# A nanobody against the flagellar export chaperone FliS

The target was the flagellar export chaperone FliS from a Dehalococcoidia bacterium.

Target sequence: MSADLTKGLELIRRLYRRADGLMAKAEAALEGGDVEGARPPLFKAQEVISELLKALDFKKGGELAENLRRLYIFVWERLVQAGLTADAAALADARKVWAGLQAAWEEVDA

Starting nanobody, numbered sequentially along the chain: QVQLQESGGGLVQPGGSLRLSCAASGTDVSLIAMGWYRQAPGKERELVASINILNITKYAESVEGRFTISRDNVKNTLYLQMNSLKPEDTAMYYCRDLDSGSWGQGTQVTVSS

Structure prediction before any mutation:
Amino acid sequence: MSADLTKGLELIRRLYRRADGLMAKAEAALEGGDVEGARPPLFKAQEVISELLKALDFKKGGELAENLRRLYIFVWERLVQAGLTADAAALADARKVWAGLQAAWEEVDA
Amino acid sequence: QVQLQESGGGLVQPGGSLRLSCAASGTDVSLIAMGWYRQAPGKERELVASINILNITKYAESVEGRFTISRDNVKNTLYLQMNSLKPEDTAMYYCRDLDSGSWGQGTQVTVSS
């Protein structure tokens, strides 16, 4: 088993957990009526997703990279909506898709 | 509310082909994991094929190489292309939204000479 591949997948999983934790923090703030408290974790989650977008290699990644790009953009847009309008449903949409992505990465080389 | 409607089942001879469809509403098939299950009389429902949000597919060993799961995001529909059908493929086939756990009503596939 390649240690470098295993480390790359683990780094991706850690970044995904980081973004999920930030979304959960934002969700808790919105549930408590703290709209301003939700915005910093939403912004930080957007930054994590932006870095993941920048790391995609579309010329070498093929269909997987295109599908990841589509899903990252969807989540990013829902997070922007959540911050702009305190939209808890938009945040829930983002979190549902994010959980699906986390689960799908666990299936790579499993 | 997720609703799944299967179609495309029927009676077919061994070696024949069928394409099952699962029309979805209340969810976006491009944003979820989905699967096809089957249940033969007197047996437990078993996973036949699945496709996740990244389009990674998995198949039961008994159907690998013969069945293909796919989806059409524009039509919001999941498909199962079944080739080289055998009598042991006879079952009620169900579509499932793996994220919500919702099931369709099923479509009967019967492979008989």

All structures and effects here were computed rather than measured, each effect reflecting how a model rated the predicted interface.

## Round 1: L98R/D99N

With L98R/D99N in the nanobody's CDR3, predicted affinity rose. The starting design could not be placed reliably on FliS, and neither new residue held a steady contact, so contacts did not explain the gain. The pair made the loop more positive, which may have suited the target. This variant became the baseline, the best design so far.

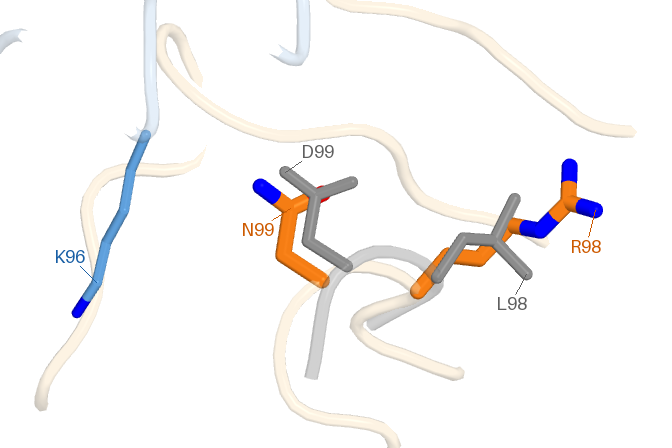
L98R and D99N with target K96, showing old side chains in gray, new ones in orange and target residues in blue. Only one of the repeated predictions is pictured each time, with dashes for its possible hydrogen bonds; the text follows the consensus of the predictions, so the two can differ.

## Round 2: N52L/I53E/L54I/N55G

The CDR2 mutations N52L/I53E/L54I/N55G improved the modelled interface. L52 gave up the asparagine's hydrogen bond to target E107 but packed against it and A104. E53 kept target L71, lost V97, G100 and L101, and hydrogen-bonded through its backbone to R70. I54 kept target L64 and exchanged L68, L101 and A104 for W105 and a backbone hydrogen bond to N67, which G55 only grazed.

Elsewhere, binder S30 gained packing on target R70, binder I56 reached V108, and binder K58 hydrogen-bonded to the E107 backbone. The loop may have settled into a better overall fit. All four mutations were kept.

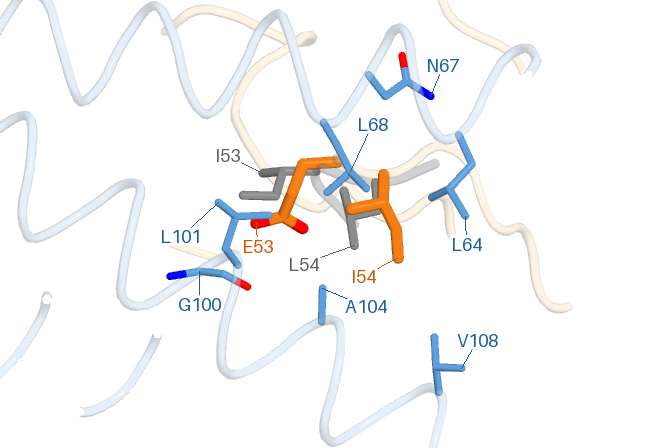
L54I and I53E with target L64, N67, L68, L101 and A104.

## Round 3: S30G/I32T/I56V

The S30G/I32T/I56V variant was expected to be a stronger binder. In CDR1, G30 retained only the serine's backbone hydrogen bond to target R70, and position 32 had no steady contact before or after. V56 still packed on target V108, while the hydrogen bonds that binder E53 and K58 had gained disappeared. These losses did not explain the improvement, although glycine may have eased the loop's shape. This became the baseline.

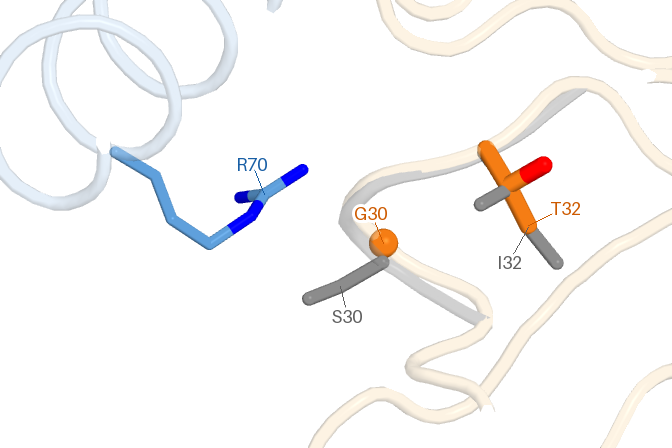
S30G and I32T with target R70.

## Round 4: L52S/I54T/K58Y/R98T

Predicted affinity fell sharply with L52S/I54T/K58Y/R98T, and no reliable binding pose remained. In the baseline, binder K58 and R98 both formed salt bridges with target E107, while L52 and I54 packed on A104 and W105, respectively. Removing both charges and making both nonpolar residues polar probably undermined two kinds of contact at once. The baseline stood.

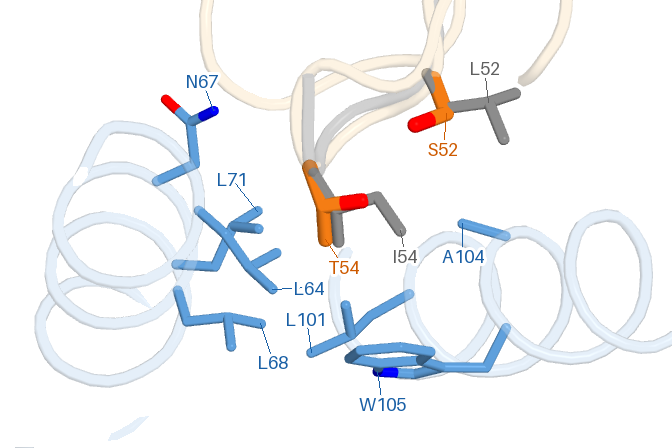
I54T and L52S laid onto the earlier pose, with target L64, N67, A104 and W105.

## Round 5: L52I/E53D/G55L/K58M

L52I/E53D/G55L/K58M was predicted to be very harmful, and the model could not place the variant with confidence. Methionine could not replace K58's salt bridge to target E107, and aspartate offered less carbon than E53 for packing on target L71. The changes at 52 and 55 may also have strained CDR2. None was kept.

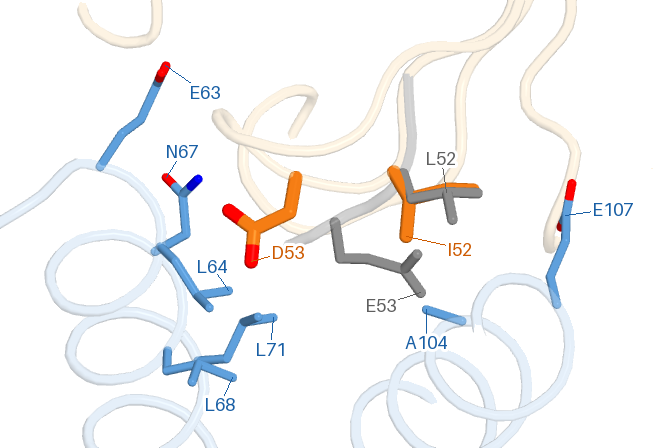
E53D and L52I laid onto the earlier pose, with target L71, A104 and E107.

## Round 6: G30D/E53G/V56G/K58T

The modelled interface deteriorated badly with G30D/E53G/V56G/K58T, leaving no dependable pose. The glycines removed side chains that had rested on target L71 and V108, and threonine removed a charge partner of E107. Any attraction between binder D30 and target R70 was apparently too little to compensate. The set was dropped.

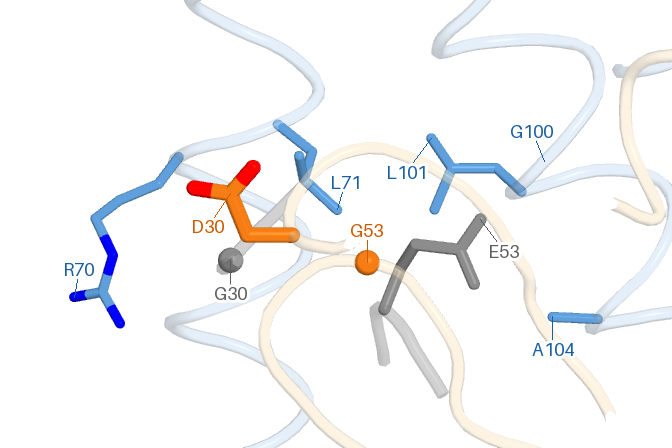
E53G and G30D with target R70, L71 and A104.

## Round 7: G30N/L31I/I54N

G30N/L31I/I54N was expected to be a much weaker binder and was discarded. Its placement was uncertain. Binder L31 had fitted against target R70, L71 and F74, a fit that isoleucine's earlier branching might have disturbed. Asparagine at 54 was also a polar substitute for a residue that had packed on target W105.

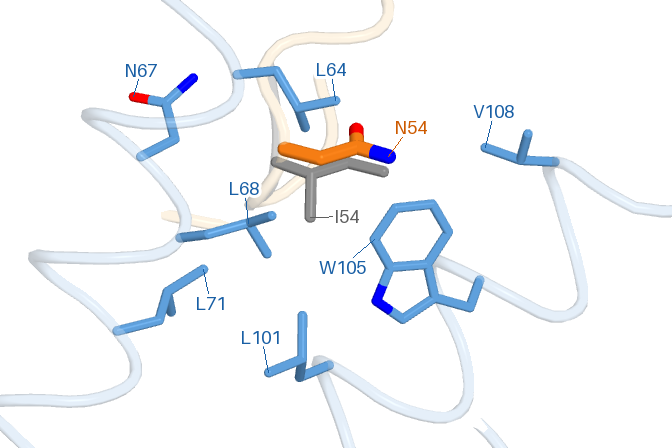
I54N laid onto the earlier pose, with target L64, N67 and W105.

## Round 8: G30Y/L52I/S100R

With G30Y/L52I/S100R, predicted affinity dropped steeply, although a pose persisted. Y30 packed on target R70 but lost the backbone hydrogen bond, and I52 kept target A104 but lost E107. Binder S100 had only brushed target K96, whereas arginine pressed against it, bringing like charges together. The binder's framework R71 also lost its hydrogen bond to target N67 and moved away from R70. The baseline was retained.

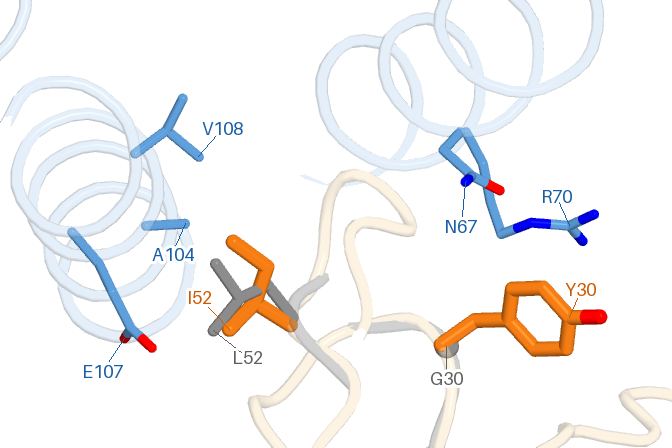
L52I and G30Y with target R70, A104 and E107.

## Round 9: E53F/G55S

The pair E53F/G55S was predicted to be strongly harmful, with no trustworthy pose. Phenylalanine might have seemed a natural partner for target L71, where E53 had packed, but its ring may have been too bulky. Alternatively, CDR2 may have needed glycine's backbone freedom at 55, near target N67. Neither mutation was adopted.

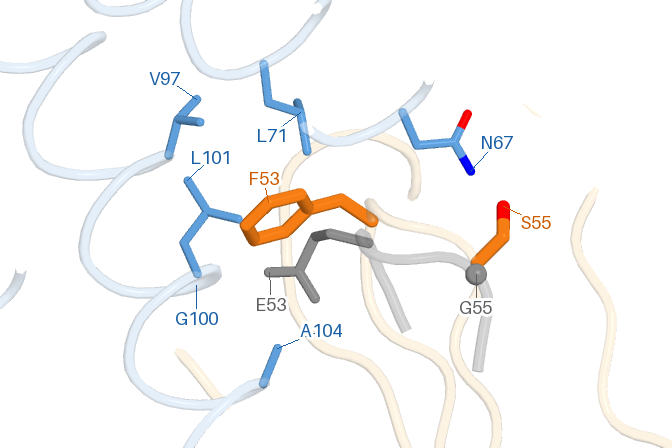
E53F and G55S with target N67, L71 and L101.

## Round 10: L31S/E53M/I54F

L31S/E53M/I54F made the modelled interface deteriorate severely and was rejected. No clear pose emerged. Serine was probably too small and polar to replace L31 against target L71 and F74. Greater hydrophobicity at 53 and a ring at 54, previously in contact with target L71 and W105, did not rescue the variant.

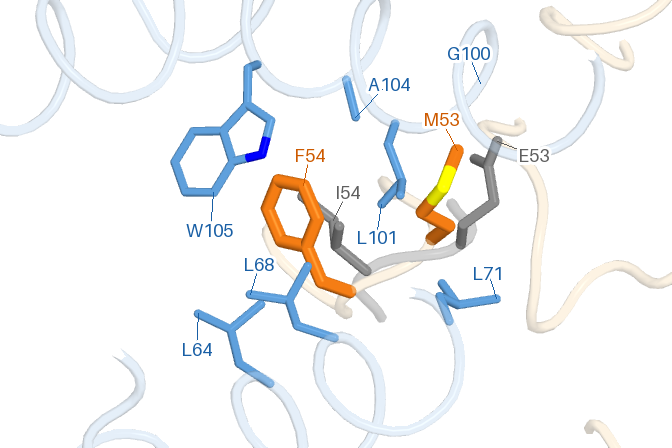
I54F and E53M with target L64, L71 and W105.

## Round 11: L31F/I54S/R98N

A far weaker binder was expected from L31F/I54S/R98N, which could not be positioned reliably. Phenylalanine may have crowded the spot L31 had filled beside target F74, serine offered little to W105, and asparagine lacked the charge to pair with E107. The baseline was unchanged.

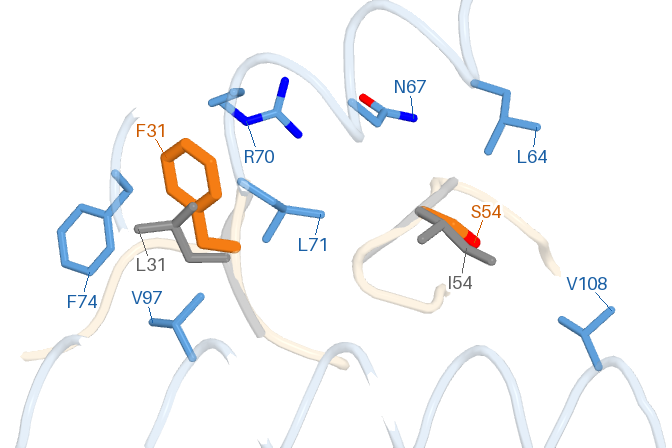
I54S and L31F laid onto the earlier pose, with target N67, R70, L71 and F74.

## Round 12: G30E/I54Y

Predicted affinity fell a long way with G30E/I54Y, and the pose became uncertain. Binder G30 and I54 had both hydrogen-bonded through their backbones, to target R70 and N67, respectively. Larger side chains could have displaced those backbones, even with glutamate complementing R70 in charge. The pair was set aside.

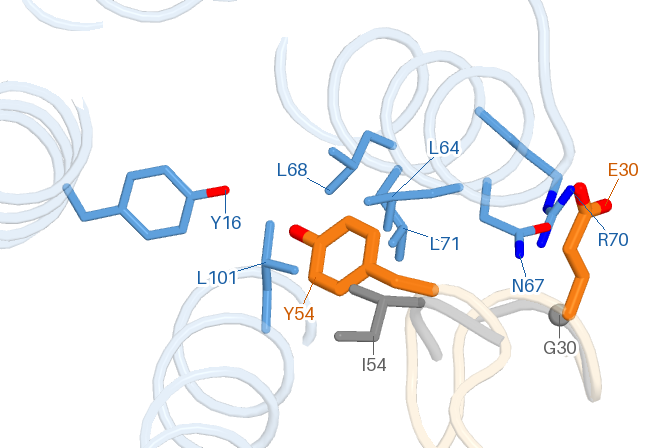
I54Y and G30E laid onto the earlier pose, with target L64, N67 and R70.

## Round 13: L31I/R98I

L31I/R98I was predicted to be highly harmful and gave no settled pose. It reshaped the side chain facing target R70, L71 and F74 and removed one salt bridge to E107. Either could have been responsible, and neither was carried forward.

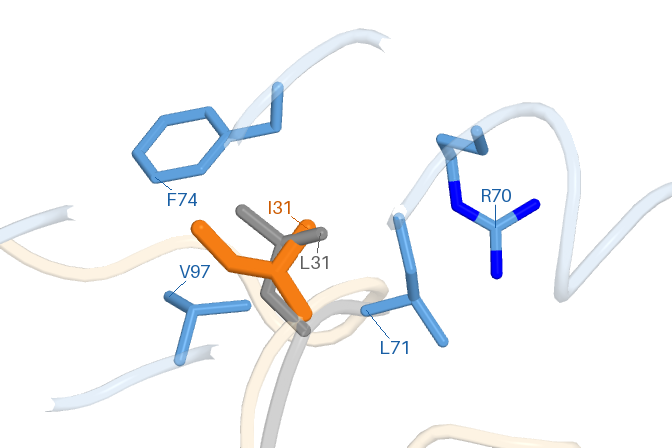
L31I with target R70, L71 and F74.

## Round 14: G30E/L52R/E53T

Under G30E/L52R/E53T, the modelled interface deteriorated greatly and the placement became unreliable. Arginine at 52 could in principle have paired with target E107, but it replaced a leucine packed on A104 and added positive charge where binder K58 and R98 already converged. Threonine also shortened the side chain facing target L71. The baseline held.

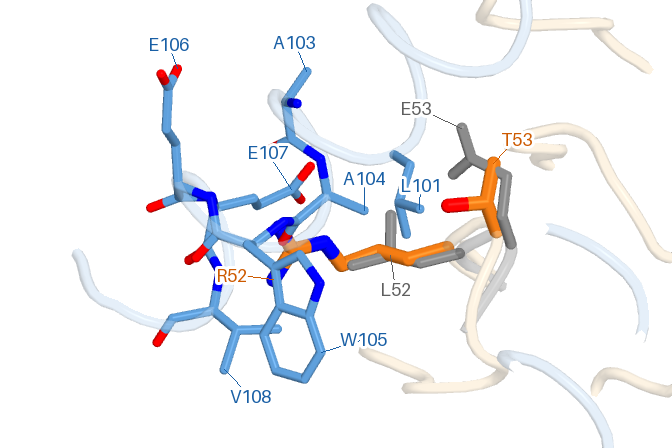
E53T and L52R laid onto the earlier pose, with target A104, W105 and E107.

## Round 15: G30L/R98S

G30L/R98S was expected to be a far weaker binder, though it retained a pose. L30 packed on target R70 in place of the backbone hydrogen bond, and S98 held no steady contact where arginine had paired with target E107. Binder L31 also lost target L71, and binder R71 lost its bond to N67, suggesting a shift beyond the mutated sites. Both mutations were dropped.

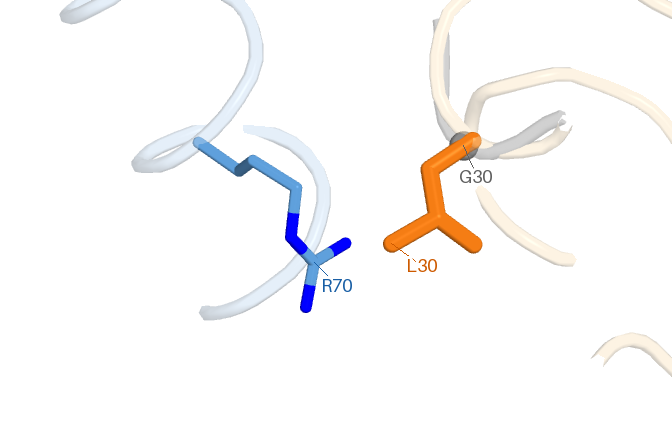
G30L with target R70.

## Round 16: L31Y/L52I/E53I/N99D

Predicted affinity declined sharply with L31Y/L52I/E53I/N99D, and no convincing pose was found. Tyrosine may have been too large beside target F74, while two isoleucines altered the residues that had packed on A104 and L71. Aspartate restored a negative charge at 99, which had only skimmed target G100. The variant was discarded.

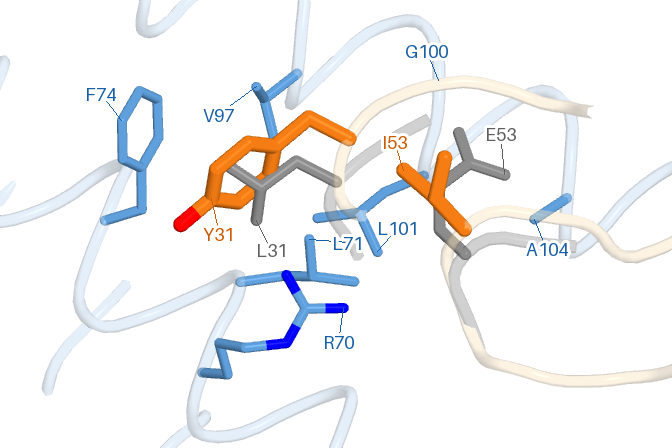
E53I and L31Y with target R70, L71, F74 and A104.

## Round 17: G30S/L52T/V56I

G30S/L52T/V56I was predicted to be very harmful despite keeping a pose. S30 regained its extra hydrogen bond and packing with target R70, and I56 still met V108. T52 touched target A104 but no longer E107. Binder I54 moved from target W105 to L68, and E53 recovered its backbone bond to R70. Because S30 and I56 had been tolerated earlier, L52T was the likeliest cause, though it was not tested alone. The baseline stayed.

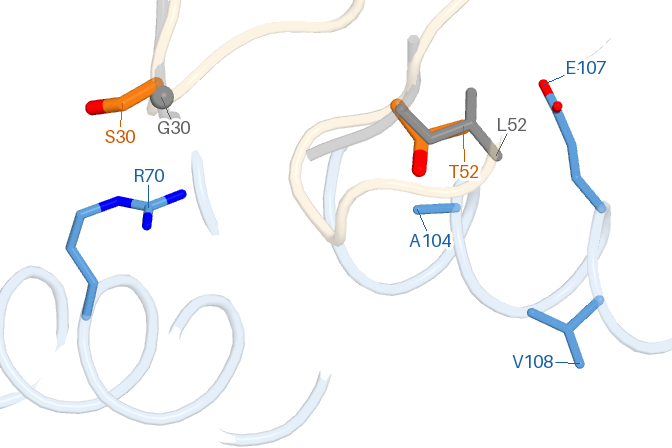
G30S and L52T with target R70, A104 and E107.

## Round 18: E53I/G55N/R98L/N99D

With E53I/G55N/R98L/N99D, the modelled interface deteriorated heavily and the pose was no longer dependable. All four mutations restored starting residues, undoing round 1 and half of round 2. The loss of R98's salt bridge to target E107 and of G55's flexibility were plausible contributors. The reversions were rejected.

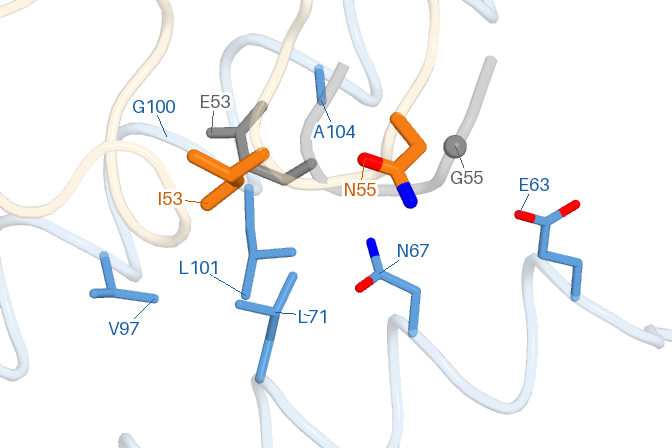
E53I and G55N with target N67, L71 and L101.

## Round 19: L31F/I54M/V56R/N99D

L31F/I54M/V56R/N99D was expected to be a much weaker binder and could not be placed with confidence. The residues that had packed on target F74 and W105 changed shape, and a long, charged arginine replaced the valine against nonpolar V108. These changes probably spoiled the fit, and none was kept.

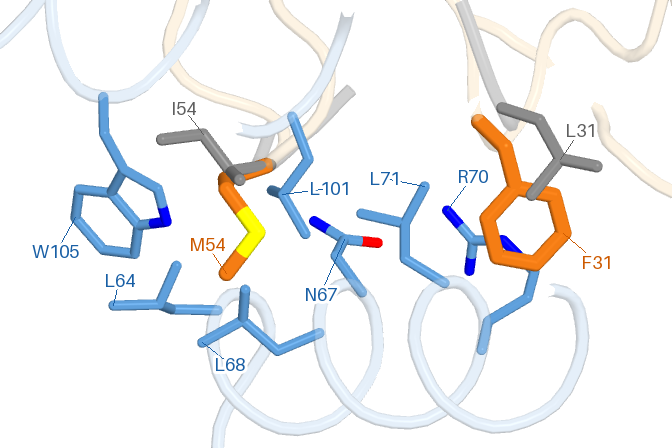
I54M and L31F laid onto the earlier pose, with target N67, R70, L71 and W105.

## The resulting design

The best design came from round 3 and carried S30G/I32T/N52L/I53E/L54I/N55G/I56V/L98R/D99N. Its predicted affinity was far above that of the start, and its interface was modelled with confidence.

Final sequence: QVQLQESGGGLVQPGGSLRLSCAASGTDVGLTAMGWYRQAPGKERELVASILEIGVTKYAESVEGRFTISRDNVKNTLYLQMNSLKPEDTAMYYCRDRNSGSWGQGTQVTVSS

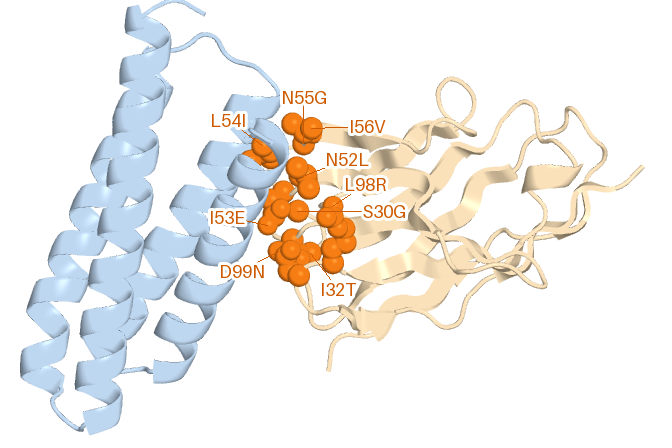
The final complex, with the target pale blue, the binder pale orange and side chains that differ from the start as orange spheres.

## What FliS asks of a binder

Mutations always came in groups, so the preferences at single positions are inferences. The predictions favored aliphatic side chains on this helical surface: binder L31 against target R70, L71 and F74, L52 against A104 and E107, I54 against W105, and V56 against V108. Binder E53 served as a packing residue on target L71.

Around that core, the predictions favored positive residues at binder 58 and 98 to pair with target E107, glycine at 30 and 55, and neutral asparagine at 99. The backbones of binder G30 and I54 hydrogen-bonded to target R70 and N67, respectively. Framework R71 also bonded to N67, despite lying near the like charge of R70.

Once this arrangement was in place, the predictions disfavored variants with aromatic or small polar residues at 31 and 54, anything tried in place of L52 or E53, or large side chains at 30. They also argued against removing either charge partner of E107 or bringing an arginine up to target K96.